The binder covers a patch of tRNA pseudouridine synthase A from Anaeromyxobacter where leucine-rich strands are bordered by loops and helices, one of them carrying arginines. The binder is a nanobody. All structures here are computed, and every verdict on binding comes from a prediction of the interface rather than a measurement.

Target: MERRSYALRLAYDGGRFRGFQRQPGLPTVQQALEEALERLGVRAQLHVAARTDAGVHALAQVVSFSARAALDPAALRRGLNEGLPEGILVLDAARVGPSFHARGSAASRTYVYLVGAPPPEGLRPYAWTLPDARAFPELAEVPPLDAAAMREALGAAVGEHDFVGFARPGEQRGTVRTLLRAEVVEAGWAPLVAVVLEGKGFLRAMVRNLVGTAVAVGLGRAPPDVIRTLLATRGRYRGVRAPGWGLTLAAVRYPDGAWPSPAAPPDPAASR

Starting nanobody: EVQLVESGGGLVQAGGSLRLSCVASGITFGNGFQAWYRQPPGNERDWVATIFGVLTNYADSVKGRFTVSRDNAKNTLYLQMNSLEPEDTATYYCWDKKEKIWGQGTLVTVSS

The predicted pose of the binder on its target:
Amino acid sequence: MERRSYALRLAYDGGRFRGFQRQPGLPTVQQALEEALERLGVRAQLHVAARTDAGVHALAQVVSFSARAALDPAALRRGLNEGLPEGILVLDAARVGPSFHARGSAASRTYVYLVGAPPPEGLRPYAWTLPDARAFPELAEVPPLDAAAMREALGAAVGEHDFVGFARPGEQRGTVRTLLRAEVVEAGWAPLVAVVLEGKGFLRAMVRNLVGTAVAVGLGRAPPDVIRTLLATRGRYRGVRAPGWGLTLAAVRYPDGAWPSPAAPPDPAASR
Amino acid sequence: EVQLVESGGGLVQAGGSLRLSCVASGITFGNGFQAWYRQPPGNERDWVATIFGVLTNYADSVKGRFTVSRDNAKNTLYLQMNSLEPEDTATYYCWDKKEKIWGQGTLVTVSS
């Protein structure tokens, strides 16, 4: 039987997992998906649009795989949701063209980071709560976050740069990435800030390091030009990495503008 | 007994608005995963919108026109549908991930 390609769109509560990527003996999103697929008789290598760290949430993660089986996407979605743990939901499933790859075909990823000083109670599982004595031990009280300063600092990161200084230590691949936009949005009614970062692709920990640096600027704990300086010198930021639970993968965009439904439509009359 | 009950469907002209409700009994929505799906006549159920915690997401076909929300005091999920088009005609279903249950559906018909 010829191999066929499929894609899944899924949401997950990252607080229930030690990240996306499978790790021996730890609960991960990849392991849960692979186990649910095996219960449906599908053994496949998964490709993911964005590897999310421990605690990081997703509203619209995309996964692709190939199998030597003719799978009905609606039945696949239902069967996966029957077997998946509470913290993961398959939103949609589709047959896609043979050249589709969840990571390689993606045009961009959009992350949203929430931070509050302090955030409203209902948002705390999804937001970095300030003050944070581990991150800023001398701040007993919460100064106002200067969102304008954060916005200006993050503006230096827009465009194509070498982000080696914001990558997880030990990254050996090329470290040049393109950040398409950076926005900082204030709630107005609460000391809550949303940082929105859209990029063509991100290095491990890059978003959390950029956010941690921007928050340090917004608290007056880092120079206003720190991001520009680190990009220009390829220096490593050694300050605070924003906690994973404040970060959500909000979207993955593909070039045709449609979630993988414009991949080759099925033709059951020819293959049957 | 665990139930989800949708309401608020009906006949509406293109360009109009409707608000759908989904009331849960026997469970509490809380900060869990809920979703809206729709089934157009003669078709499979399609994903429309998701809420978990305070985060929301939408299918491309409805983004900017539909808004999902939840009122935990009323244990009710909402779908506000604006700028309705004939292609939005479907039975709309509420889903709860934890209990893996659907509501019975509410029909929305968009004319012209």
């Amino acid at each position: 039987m010829e191999r066929r390609s499929y894609a899944l769109r899924l949401a997950y509560d990252g607080g229930r997992f030690r990240g996306f990527q499978r790790q021996p003996g730890l609960p991960t999103v990849q392991q849960a998906l692979e186990e649910a697929l095996e219960r449906l008789g599908v053994r496949a290598q998964l490709h993911v649009a964005a590897r999310t760290d421990a605690g990081v949430h997703a509203l619209a993660q995309v996964v692709s795989f190939s199998a030597r089986a003719a799978l009905d996407p609606a039945a696949l979605r239902r069967g996966l949701n029957e077997g998946l743990p509470e913290g993961i939901l398959v939103l949609d499933a589709a047959r896609v063209g043979p050249s589709f790859h969840a990571r390689g075909s993606a045009a961009s990823r959009t992350y949203v980071y929430l931070v509050g000083a302090p955030p409203p109670e209902g948002l705390r599982p999804y937001a970095w709560t300030l003050p944070d004595a581990r991150a800023f031990p001398e701040l007993a009280e919460v100064p106002p976050l200067d969102a304008a300063a954060m916005r200006e600092a993050l503006g230096a990161a827009v465009g194509e740069h070498d982000f080696v200084g914001f990558a997880r230590p030990g990254e050996q691949r090329g470290t040049v990435r393109t950040l398409l936009r950076a926005e900082v949005v204030e709630a107005g009614w609460a000391p809550l800030v949303a940082v929105v970062l859209e990029g063509k692709g991100f290095l491990r920990a890059m978003v959390r390091n950029l956010v941690g640096t921007a928050v340090a600027v917004g608290l007056g704990r880092a120079p206003p030009d720190v991001i520009r300086t680190l990009l220009a010198t390829r220096g490593r930021y050694r300050g605070v990495r924003a906690p994973g639970w404040g970060l959500t993968l909000a979207a993955v965009r593909y070039p045709d503008g449609a979630w993988p439904s414009p991949a080759a439509p099925p033709d059951p009359a020819a293959s049957r | 007994e665990v139930q989800l009950v949708e309401s608020g469907g009906g006949l509406v002209q293109a360009g109009g608005s409707l608000r759908l409700s989904c009331v849960a009994s026997g469970i509490t929505f809380g900060n869990g995963f809920q979703a809206w799906y729709r089934q157009p006549p003669g078709n499979e159920r399609d994903w429309v919108a998701t809420i978990f915690g305070v985060l929301t997401n939408y299918a491309d076909s409805v983004k900017g026109r539909f808004t999902v929300s939840r009122d935990n005091a009323k244990n009710t999920l909402y779908l506000q549908m604006n700028s309705l088009e004939p292609e939005d005609t479907a039975t709309y279903y509420c889903w709860d991930k934890k209990e893996k249950i659907w509501g019975q559906g509410t029909l929305v018909t968009v004319s012209s």

Numbering runs sequentially along each chain and follows no antibody scheme. Mutations are always in the nanobody, and each design is made from and compared with the best so far, the template.

What does p.Leu55Arg do in CDR2? Result: Predicted affinity decreases sharply. Leu55 rests against target Leu59 and Thr248, whereas the arginine design cannot be placed reliably. A long, charged side chain probably suits this largely nonpolar spot poorly.

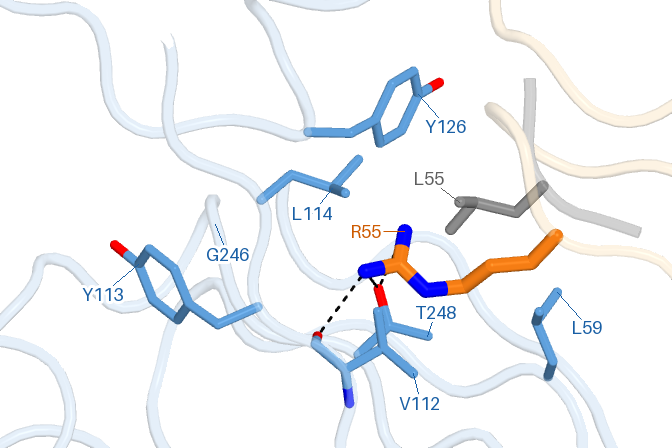
The p.Leu55Arg site near target Leu59 and Thr248, with the old side chain gray, the new one orange and target residues blue. These views use one predicted model apiece and draw its polar contacts as dashes; the text goes by what most predictions agree on, which may be fewer bonds.

How does p.Lys97Asn fare in CDR3? Result: This design is predicted to bind far better and becomes the template. Lys97 hydrogen-bonds to the backbone of target Asn81 and Leu84 and touches Leu89. Asn97 bonds instead to the backbone of Gly87 and Ile88, while binder Tyr37 gains a bond to target Val90's backbone. The short amide seems well matched to this stretch of main chain.

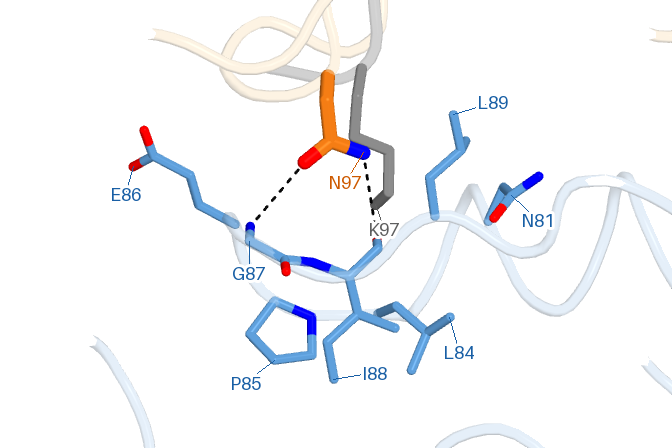
The p.Lys97Asn site with target Asn81, Leu84, Gly87 and Ile88.

What follows from p.Asn31Leu in CDR1? Result: It is expected to reduce affinity greatly. Leucine keeps asparagine's contact with target Gly122 and adds Leu123. However, binder Phe33 leaves target Tyr12, and binder Asn97 loses its backbone bonds, so the local gain may come at the expense of fit elsewhere.

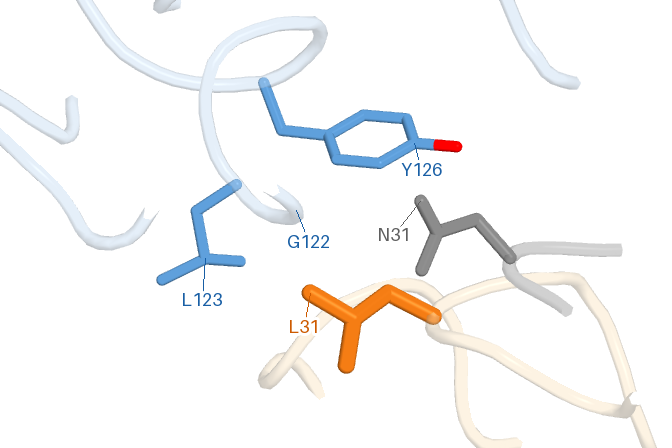
The p.Asn31Leu site with target Gly122, Leu123 and Tyr126.

Suppose p.Val54Ile and p.Lys100Tyr are made together? Result: The pair gives a much poorer predicted binder. In the template, Val54 touches target Leu123 and Ser271, and Lys100 hydrogen-bonds to the backbone of Asn81 and Leu84. The double mutant has no dependable modelled position, and this design cannot separate the two effects.

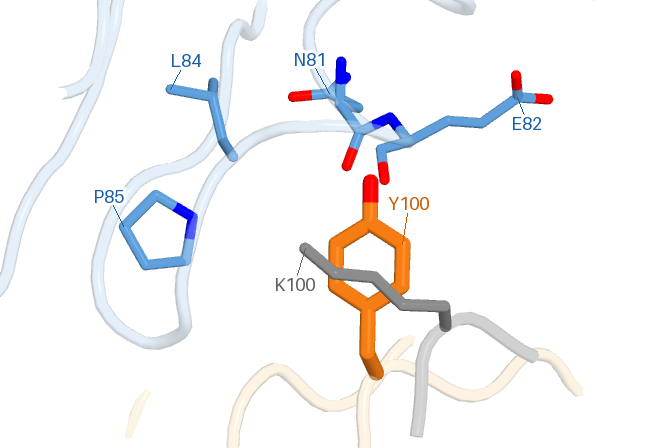
The p.Lys100Tyr site with target Asn81, Glu82, Leu84 and Pro85.

What about p.Asn57Glu in CDR2? Result: Predicted affinity decreases. Both side chains touch target Leu59, but only asparagine hydrogen-bonds to its backbone. Glutamate lacks the amide's hydrogen-bond donor and finds no compensating partner in this model.

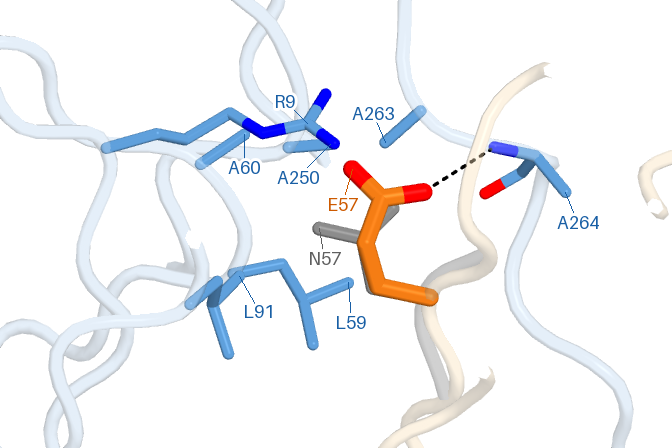
The p.Asn57Glu site with target Arg9, Leu59 and Ala60.

Where does p.Phe52Asn lead? Result: The design is predicted to bind far worse. The CDR2 ring nestles among target Tyr12, Asp13, His57, Leu59 and Tyr126. Asparagine keeps only Tyr126, with which it forms a hydrogen bond, and the nanobody shifts. That bond apparently cannot replace a broad aromatic surface.

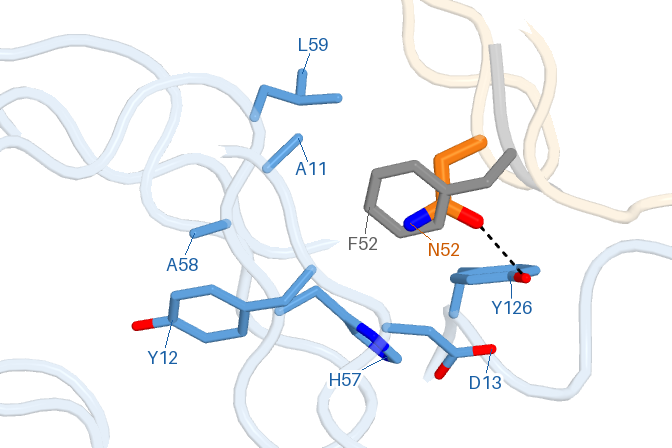
The p.Phe52Asn site with target Tyr12, Asp13, His57, Leu59 and Tyr126.

What happens with p.Asn97Ser? Result: This mutation is expected to reduce affinity. Asparagine's bonds to the backbone of target Gly87 and Ile88 give way to a faint brush with Glu86 and Gly87. With lysine also less favored, the position seems to need a polar group at the right reach.

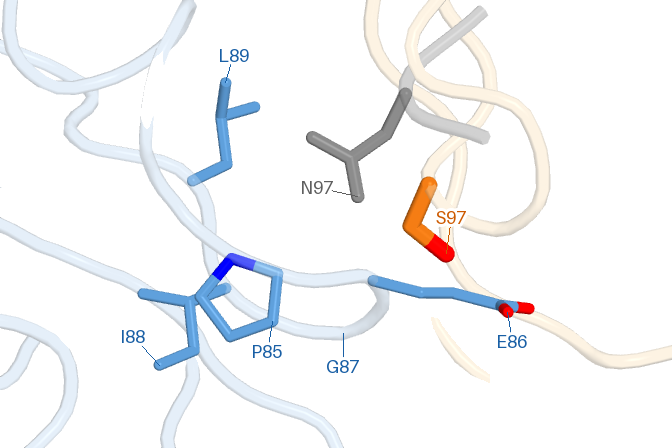
The p.Asn97Ser site with target Glu86, Gly87 and Ile88.

And p.Lys100Ser, further along CDR3? Result: There is a large decrease in predicted affinity. Lysine bonds to the backbone of target Asn81 and Leu84, where its positive charge may suit the end of a helix. Serine only grazes Glu86, the nanobody moves, and binder Tyr37 loses target Arg77.

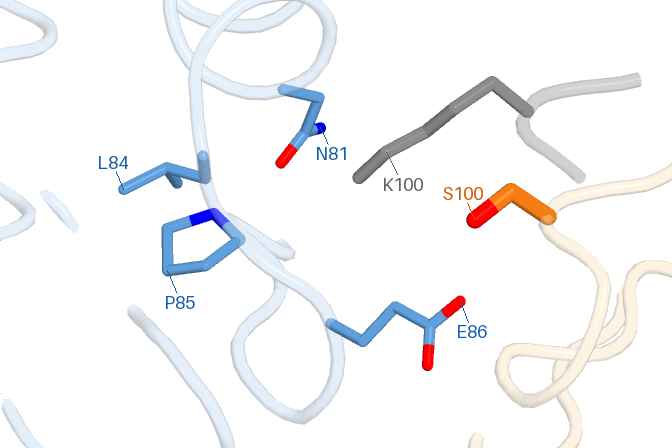
The p.Lys100Ser site with target Asn81, Leu84 and Glu86.

How does the interface respond to p.Thr50Lys in CDR2? Result: The design is a far poorer predicted binder. Threonine makes only light contact with target Leu89 and Leu91, yet lysine leaves the binding arrangement uncertain. There may be little room for a long, charged chain beside these leucines.

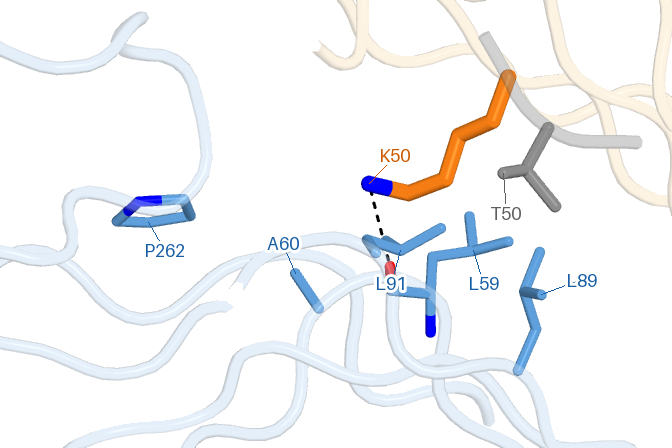
The p.Thr50Lys site with target Leu59, Leu89 and Leu91.

What comes of combining p.Phe33Ile with p.Asn57Glu? Result: Predicted affinity increases, and both mutations enter the template. In CDR1, Ile33 keeps phenylalanine's contacts with target Ala11 and Tyr12 but gives up Gly87 and Leu89. Glu57 trades the Leu59 backbone bond for a salt bridge with target Arg9, and binder Asn31 gains a bond to target Gly122's backbone. Since p.Asn57Glu alone is unfavorable, the smaller Ile33 may let the surfaces settle differently, although it is never tested by itself.

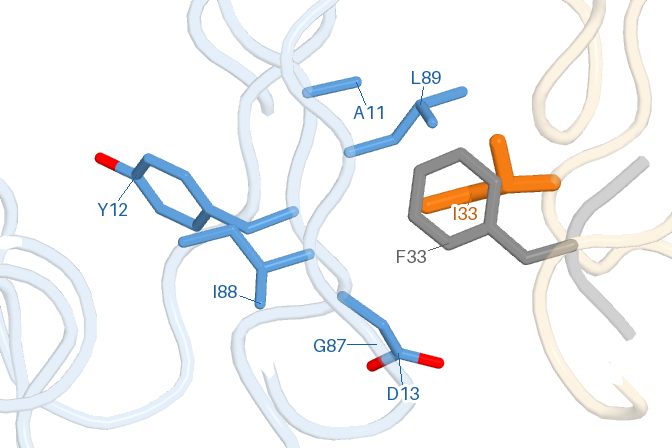
The p.Phe33Ile site with target Ala11, Tyr12, Gly87 and Leu89.

What is the effect of p.Gly53Met in CDR2? Result: It is expected to enhance affinity and is carried forward. Glycine scarcely reaches target Leu123 and Ser271, whereas methionine lies against His57, Tyr126 and Thr248. Its flexible, nonpolar chain plausibly fills unused space. Binder Ile33 and Asn97 also gain contact with target Leu89.

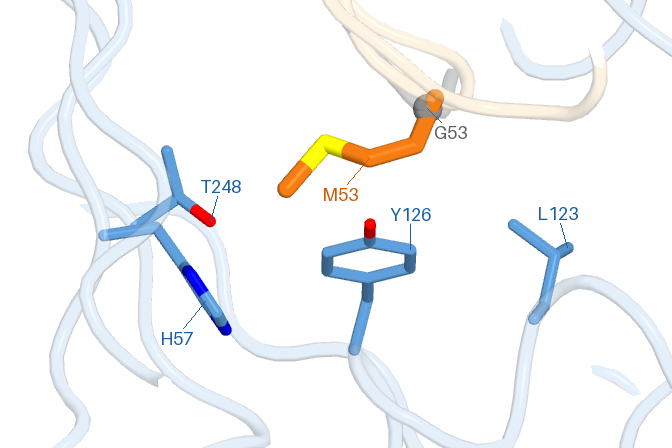
The p.Gly53Met site with target His57, Tyr126 and Thr248.

How does p.Met53Pro compare? Result: This design is predicted to bind much worse. Proline retains target Tyr126 but loses His57 and Thr248. The nanobody shifts, drawing its Ile33 away from target Ala11 and Tyr12. Proline's short reach and constrained backbone could both contribute.

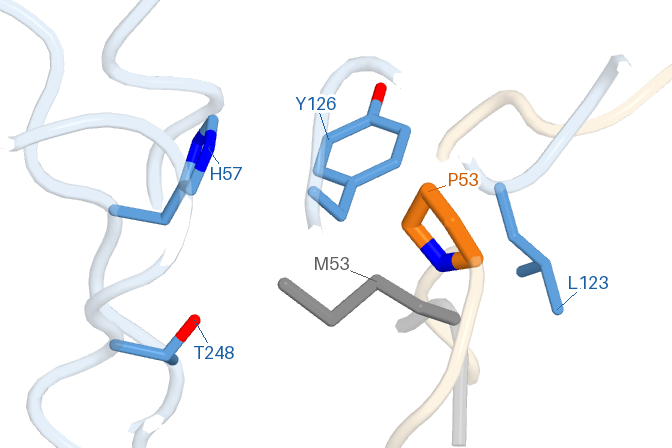
The p.Met53Pro site with target His57, Tyr126 and Thr248.

What do p.Ile33Leu and p.Leu55Tyr do together? Result: Predicted affinity decreases steeply. In the template, Ile33 meets target Ala11, Tyr12 and Leu89, and Leu55 meets Val112 and Thr248. No trustworthy complex emerges for the mutant. Altered branching at one site or added bulk at the other could be responsible.

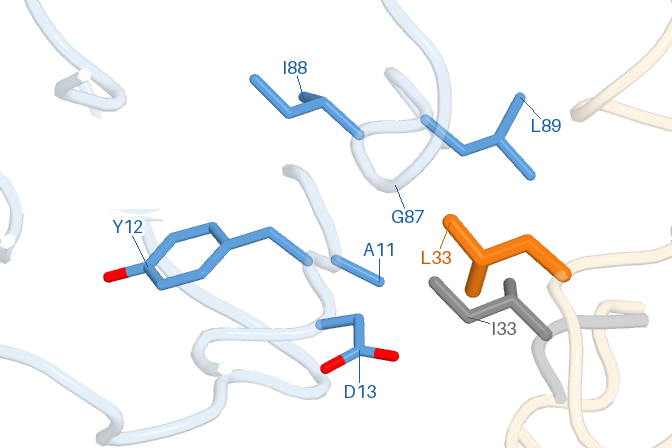
The p.Ile33Leu site with target Ala11, Tyr12 and Leu89.

What does p.Lys100Tyr do by itself? Result: It makes a much poorer predicted binder. Tyrosine touches target Asn81 and bonds to the backbone of Asn81 and Glu82, but lysine's bond to Leu84 is gone. Binder Val54 and Asn97 also lose target Leu114 and Leu89, respectively. Together with serine, this suggests that lysine's charge or shape matters beyond hydrogen bonding alone.

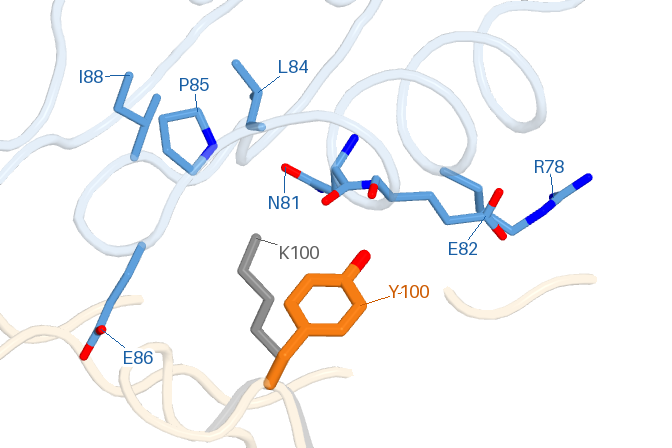
The p.Lys100Tyr site with target Asn81, Glu82 and Leu84.

Where does p.Trp95Thr in CDR3 leave the design? Result: Predicted affinity is about unchanged, and the template keeps Trp95. Tryptophan leans on target Leu89, while threonine has no lasting partner. Binder Lys100 loses its backbone bonds too. The contacts do not explain why these losses cost so little, which cautions against treating those bonds as essential.

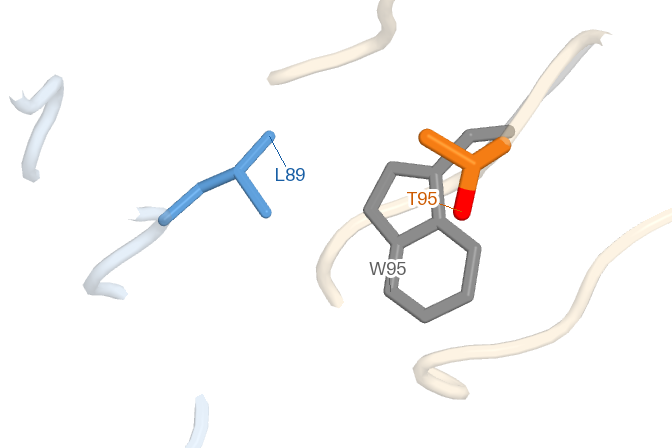
The p.Trp95Thr site with target Leu89.

How do p.Thr50Val and p.Phe52Thr fare as a pair? Result: They are expected to reduce affinity strongly. Val50 keeps target Leu91 but loses Leu59. Thr52 merely skims Leu59, abandoning the ring's contacts with Tyr12, Asp13, His57 and Tyr126, and the nanobody shifts. Losing the ring is the likely cause, given p.Phe52Asn, but valine's share is unknown.

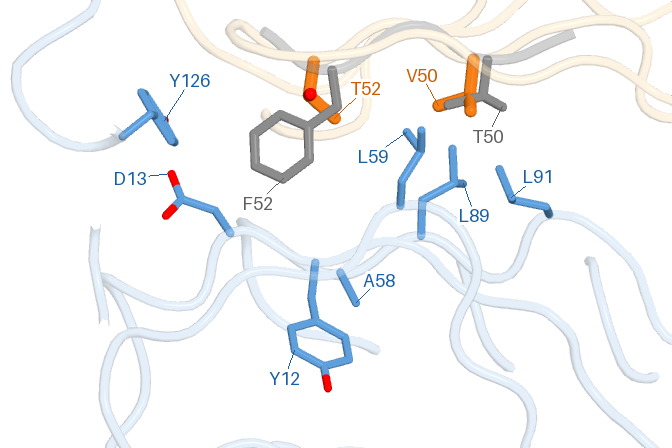
The p.Phe52Thr and p.Thr50Val sites with target Tyr12, Leu59, Leu91 and Tyr126.

What happens with p.Leu55Pro? Result: The design is predicted to bind far worse. Leucine sits against target Val112 and Thr248, while the proline design has no convincing placement. Proline may both remove nonpolar contact and distort CDR2.

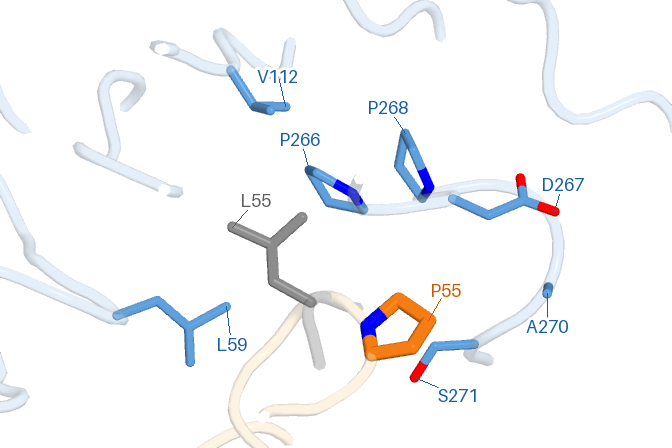
The p.Leu55Pro site with target Leu59 and Val112.

The best design overall carries p.Phe33Ile, p.Gly53Met, p.Asn57Glu and p.Lys97Asn. It is predicted to bind far better than the starting nanobody, and its interface is modelled with confidence.

Final nanobody: EVQLVESGGGLVQAGGSLRLSCVASGITFGNGIQAWYRQPPGNERDWVATIFMVLTEYADSVKGRFTVSRDNAKNTLYLQMNSLEPEDTATYYCWDNKEKIWGQGTLVTVSS

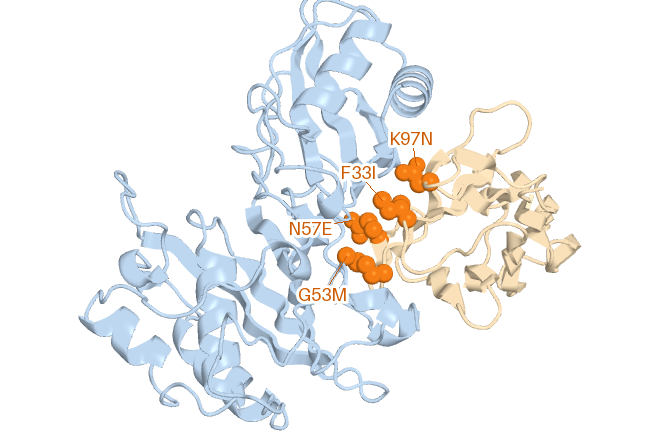
The final complex, with the target pale blue, the binder pale orange and side chains that differ from the start shown as orange spheres.

So what does this target want from a binder? The predictions favor a nonpolar CDR2 face: aromatic Phe52 against target Tyr12, His57 and Tyr126, flexible Met53 reaching His57, Tyr126 and Thr248, and Leu55 against Val112 and Thr248. Binder Ile33, beside target Ala11, Tyr12 and Leu89, is supported only in combination with Glu57, whose salt bridge to target Arg9 is absent from the final model.

Around this face, the predictions favor polar side chains that reach the target's backbone: Asn31 to Gly122, Asn97 to Ile88, and Lys100 to Asn81 and Leu84. In the framework, Tyr37 meets target Arg77 and Leu91, Trp47 meets Arg9 and Leu91, and Glu44 forms a salt bridge with Arg78, though none of these is varied. Binder Trp95 appears replaceable.

The predictions argue against long positive side chains at binder positions 50 and 55, proline at 53 or 55, small polar residues at 52, leucine at 31, serine at 97, and serine or tyrosine at 100.